The target was the putative HTH-type transcriptional regulator YgaV, from Betaproteobacteria.

Target sequence: MSSMPQAEQLIEEPIDLDRVSRALQAMAHPLRLKILCMLGEAEEIHVQGIVNLVGSTQSNISQHLSSMREKGVLISRREANHIYYRISDRRTVDLIAMFRDVFCGFAD

Starting nanobody sequence: QLQLVESGGGLVQAGGSMRLSCAASGSIRGYIMGWHRQAPGKQRELVAAILGEFNNYDDSVKGRFTISRDNTKNTVYLQMNSLKVEDTAVYYCARSRPRSPEPDYWGQGTQVTVSS

All structures and effects on binding described here were inferred by computation, and none was measured.

## Candidate 1

Two binder substitutions, F to V at position 54 in CDR2 and P to R at position 98 in CDR3, ranked far worse than the starting design. F54 had rested on target C37 and M38, while P98 had met target A42 and I45 and made a backbone hydrogen bond with H46. The candidate could not be placed reliably, so its contacts were unknown.

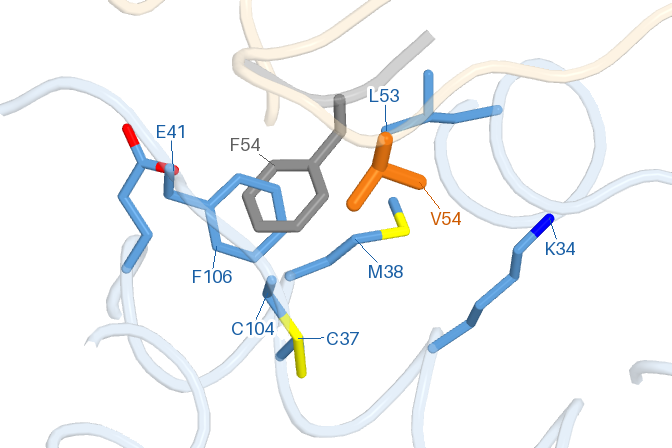
F to V at position 54, with the old side chain gray, the new one orange and target residues, including C37 and M38, blue. In every panel, a dashed line is a polar contact in that particular model; some don't hold up in repeat predictions, and the text doesn't count them.

## Candidate 2

Predicted affinity decreased with N to Y at position 56 in CDR2. The asparagine had hydrogen-bonded to the backbone of target N52 and touched target L53. No dependable pose emerged, but tyrosine may have been too long to supply that bond.

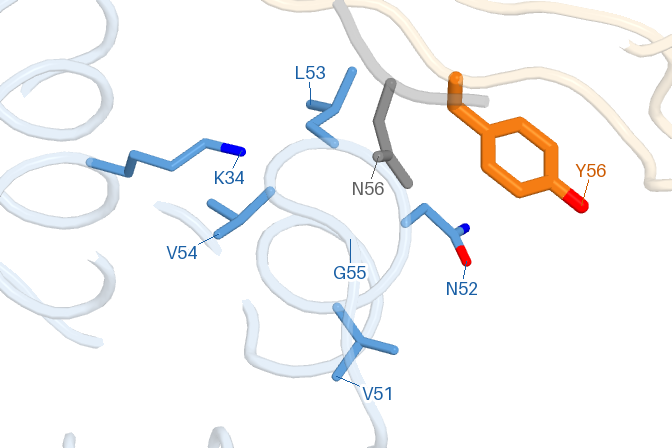
N to Y at position 56, near target N52 and L53.

## Candidate 3

L to F at position 51 in CDR2 ranked better and became the running best. Leucine had reached only target L53, whereas phenylalanine also lay against target E41 and A42. The broader ring probably filled the space between these residues more completely.

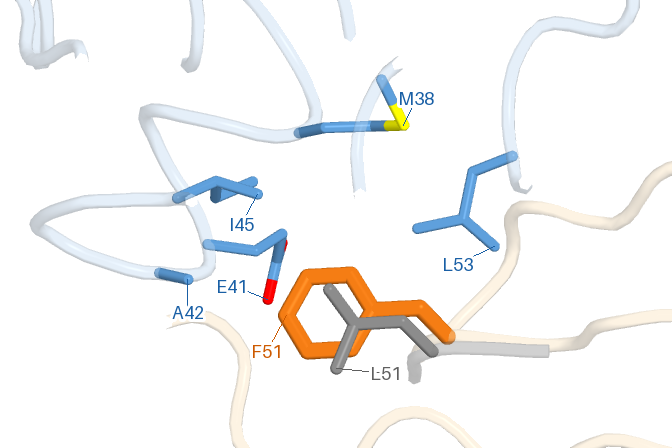
L to F at position 51, among target E41, A42 and L53.

## Candidate 4

With F to W at position 54 and P to Q at position 101 in CDR3, predicted affinity was essentially unchanged, and neither was kept. Tryptophan retained the ring's contacts with target K34, C37 and M38 and added R100. Glutamine stayed on target H46 and H82, adding Q48 and a hydrogen bond to H82. Binder E53 lost contact with target F106.

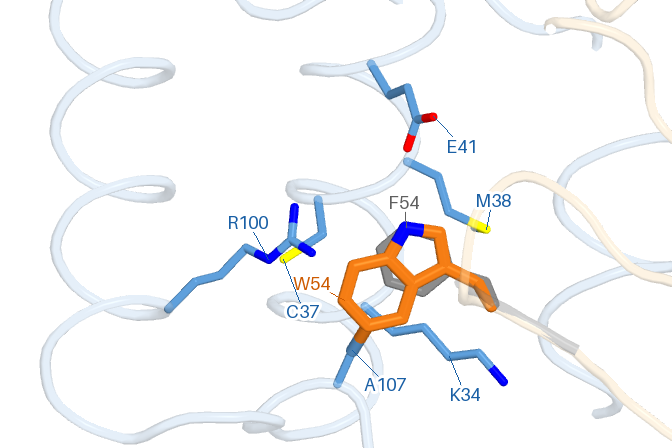
F to W at position 54, with target K34, C37, M38 and R100.

## Candidate 5

N to H at position 55 in CDR2, together with S to K at position 100 in CDR3, ranked worse than the running best. Position 55 lost its backbone hydrogen bond to target K34, while position 100 only grazed target H46 before and after. The lost bond may have mattered, but neither substitution was tested alone.

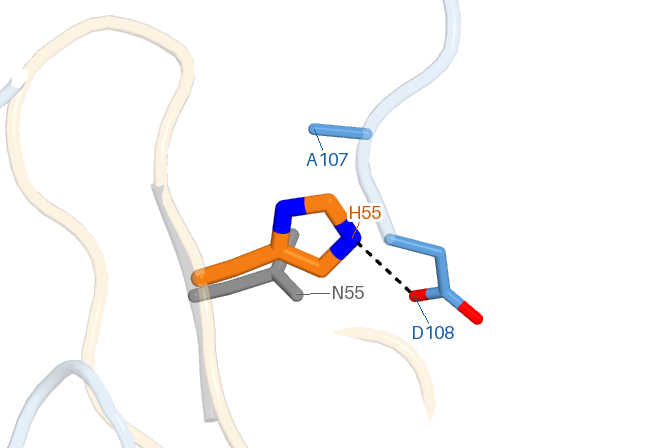
N to H at position 55, with target A107 and D108.

## Candidate 6

Predicted affinity increased with G to A at position 52 in CDR2 and R to N at position 99 in CDR3, and both were carried forward. Alanine gained a contact with target E41. Arginine had formed a salt bridge with target E44 but sat near the like-charged target R77. Neutral asparagine instead hydrogen-bonded to the backbone of target E44 and H46.

The pose also shifted, bringing binder G30 and R69 to target E41 and parting binder L46 from target N52. Added packing and relief of repulsion were both plausible contributors.

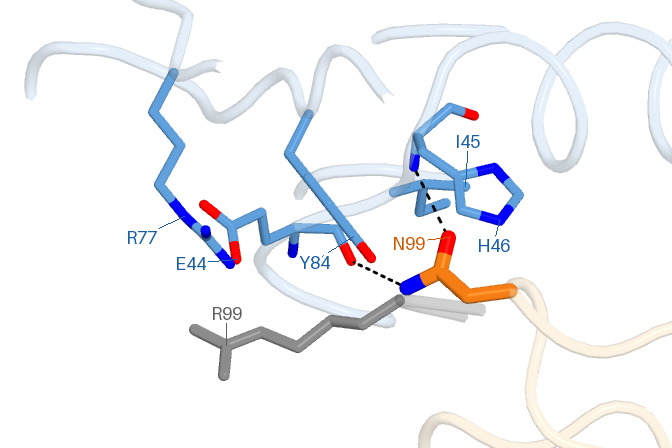
R to N at position 99, near target E44, H46 and R77.

## Candidate 7

F to I at position 51 ranked worse. The ring had spanned target M38, E41, A42, I45 and L53, of which isoleucine kept only L53. The binder shifted, and its G30 and R69 lost their links to target E41. Like leucine, isoleucine appeared too small for this patch.

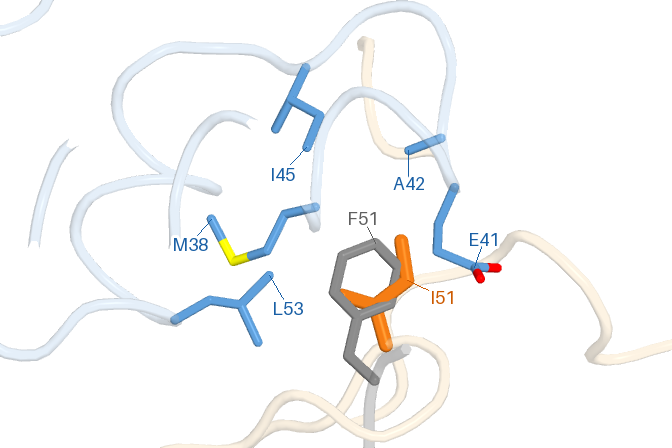
F to I at position 51, among target M38, E41, A42, I45 and L53.

## Candidate 8

Combining G to D at position 30 in CDR1 with E to L at position 53 in CDR2 ranked better, giving a new running best. G30's backbone hydrogen bond to target E41 and E53's salt bridge with target R100 both disappeared, and neither replacement made a lasting contact.

In the shifted pose, binder L46 returned to target N52, and binder N56 regained target N52 and L53, while binder R69 and N99 lost polar contacts. This mixed exchange did not clearly explain the gain.

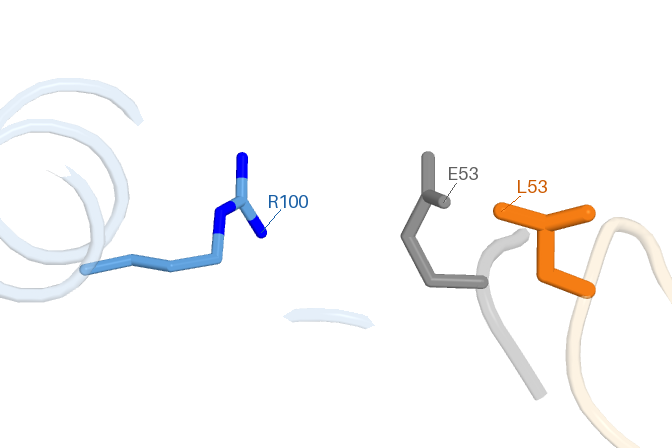
E to L at position 53, with target R100.

## Candidate 9

N to V at position 99 and P to T at position 101 sharply decreased predicted affinity. Valine kept the contact with target E44 and added Y84, and threonine met target H46 and H82 as proline had. The contacts did not account for the drop, though these branched residues may have changed the loop's preferred shape.

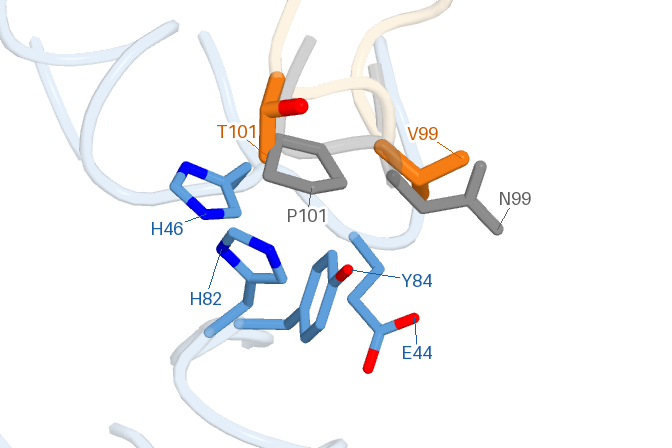
N to V at position 99 and P to T at position 101, with target E44, H46, H82 and Y84.

## Candidate 10

The reversion of L to E at position 53 increased predicted affinity and was kept. Leucine had found no stable partner, whereas glutamate restored the salt bridge with target R100. This suggested that candidate 8 had benefited from binder D30 despite losing that charge pair.

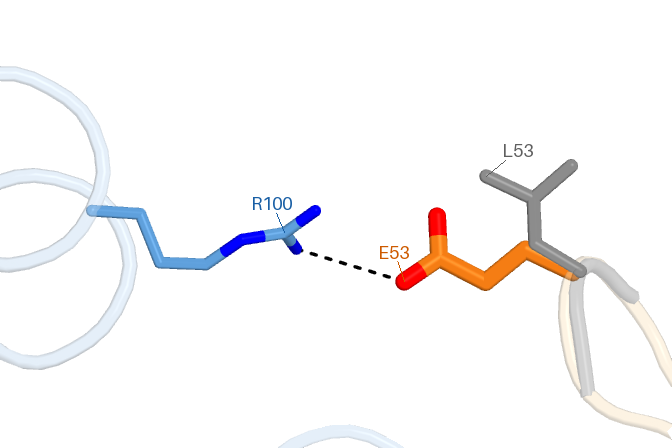
L to E at position 53, with target R100.

## Candidate 11

A candidate with I to V at position 32 in CDR1 and S to R at position 100 ranked far worse than the running best. Valine still touched target L53, and position 100 remained at the fringe of target H46 and Y84. Binder P98 lost its contact with target I45. Looser packing or the added charge could have been responsible.

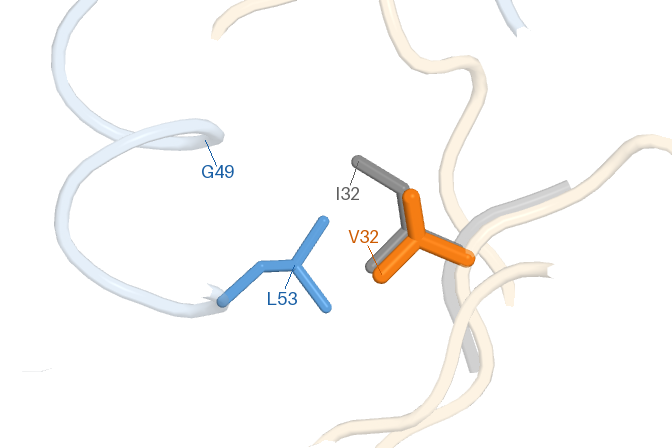
I to V at position 32, near target G49 and L53.

## Candidate 12

Predicted affinity decreased greatly with I to V at position 32 and F to W at position 54. Position 32 stayed on target L53 and position 54 on target K34, C37 and M38, so the contacts offered little explanation. Valine was the likelier cause, since it also appeared in candidate 11 and tryptophan had been tolerated in candidate 4, but it was not isolated.

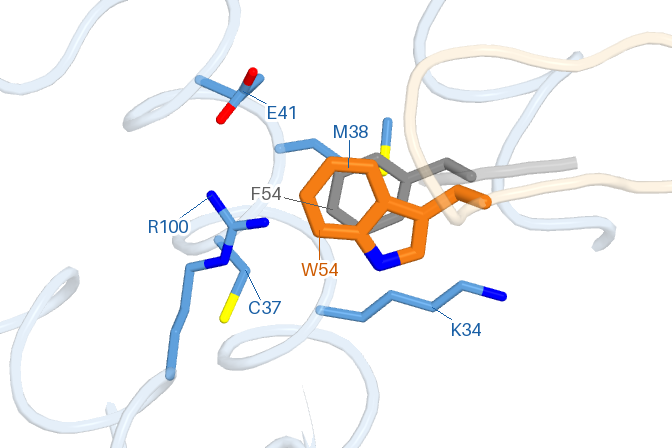
F to W at position 54, beside target K34, C37 and M38.

## Candidate 13

F to L at position 51, paired with E to G at position 53, ranked far worse. Leucine gave up target M38, E41 and A42, keeping only L53, and glycine removed the salt bridge with target R100. Both losses agreed with the earlier single substitutions at these positions.

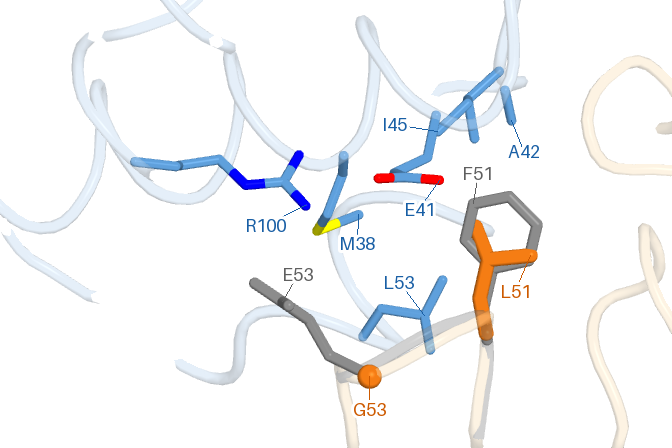
F to L at position 51 and E to G at position 53, with target M38, E41, A42, L53 and R100.

## Candidate 14

F to Y at position 51 and P to L at position 101 brought a large decrease in predicted affinity. Tyrosine lost target M38, while leucine kept target H46 and H82. Binder P98 and N99 also came away from target I45 and E44, respectively. The hydroxyl may have fitted poorly, or CDR3 may have loosened without this proline.

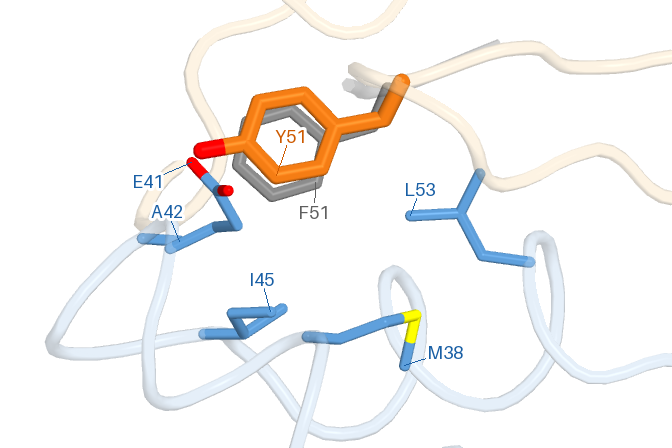
F to Y at position 51, among target M38, E41, A42 and L53.

## Candidate 15

On its own, F to D at position 54 ranked far worse. Aspartate touched target K34 and M38 but no longer C37, and binder F51 lost target M38. Even with a lysine nearby, a small charged group seemed poorly suited to the nonpolar surface the ring had covered.

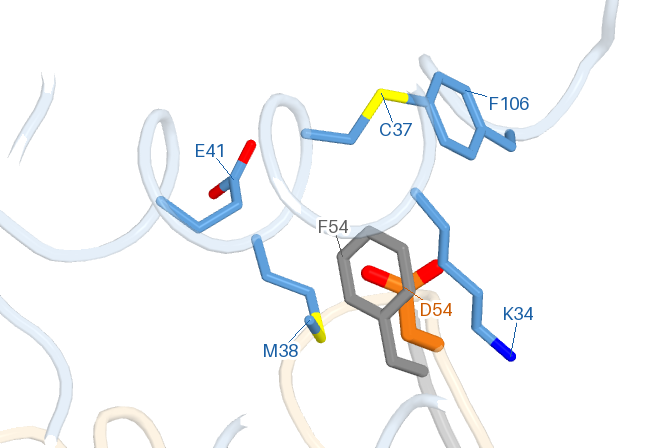
F to D at position 54, beside target K34, C37 and M38.

## Candidate 16

Predicted affinity decreased steeply with N to Y at position 56 and P to G at position 101. Tyrosine lay against target N52 and L53 without asparagine's hydrogen bond, and binder L46 lost target N52. Glycine only brushed target H46, where proline had covered H46 and H82. Tyrosine alone had been unfavorable in candidate 2, and glycine may have added to the cost.

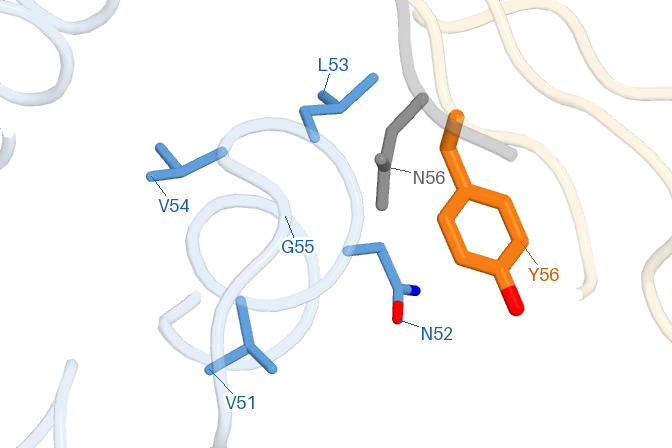
N to Y at position 56, near target N52 and L53.

## Candidate 17

F to N at position 54 ranked worse. Of the ring's partners, target K34, C37 and M38, asparagine retained only M38. The penalty was milder than with aspartate, possibly because a neutral amide is easier to shield from water than a charge.

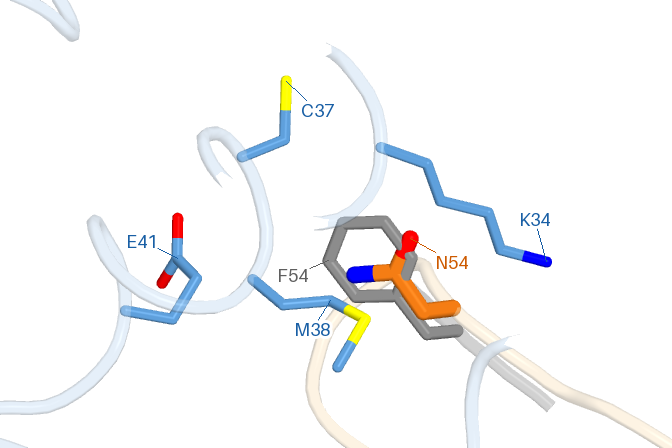
F to N at position 54, beside target K34, C37 and M38.

## Candidate 18

With F to R at position 54 and P to G at position 101, the design ranked far worse and had no trustworthy pose. The substitutions removed the ring on target K34, C37 and M38 and the proline on target H46 and H82. Arginine might also have been repelled by target K34, but the effects could not be separated.

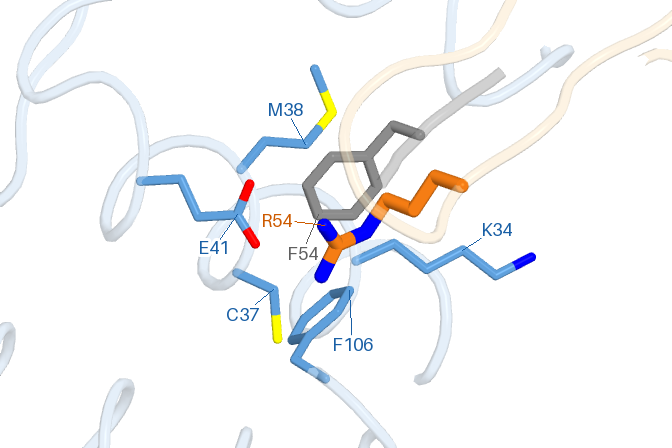
F to R at position 54, with target K34, C37 and M38.

## Overall best and target preferences

The overall best was candidate 10: QLQLVESGGGLVQAGGSMRLSCAASGSIRDYIMGWHRQAPGKQRELVAAIFAEFNNYDDSVKGRFTISRDNTKNTVYLQMNSLKVEDTAVYYCARSRPNSPEPDYWGQGTQVTVSS

It ranked far better than the starting design and had a confidently predicted interface. It carried G to D at position 30, L to F at position 51, G to A at position 52 and R to N at position 99.

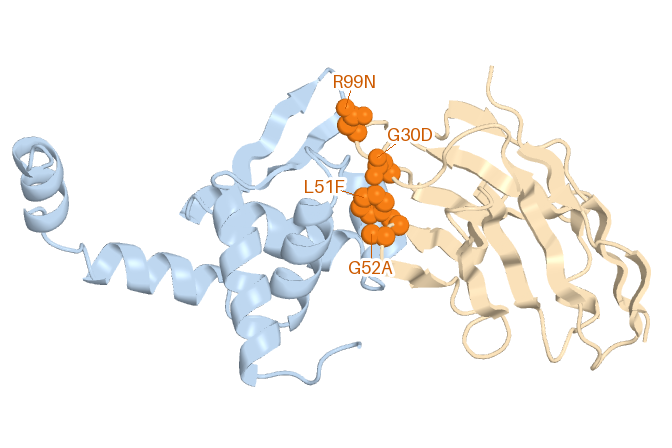
The final complex, with the target pale blue, the binder pale orange and side chains that differ from the start as orange spheres.

In the binder's CDR2, the predictions favored phenylalanine at position 51, across target M38, E41, A42 and L53, and an aromatic ring at position 54, over target K34, C37 and M38. They also favored glutamate at position 53 to pair with target R100, and asparagine at position 56 to bond with the backbone of target N52. Single substitutions supported each choice.

Evidence elsewhere came from paired substitutions and was less certain. The favored binder placed I32 on target L53, A52 on target E41, a neutral N99 on target E44 and Y84, and P98 and P101 along target A42, I45, H46 and H82. Binder D30 seemed to help without a steady contact.

The predictions argued against smaller aliphatic residues at position 51, small polar or acidic ones at position 54, and tyrosine at position 56. More tentatively, they disfavored shortening I32, adding positive charge at position 100 and replacing the CDR3 prolines, although glutamine at position 101 was tolerated in one pairing.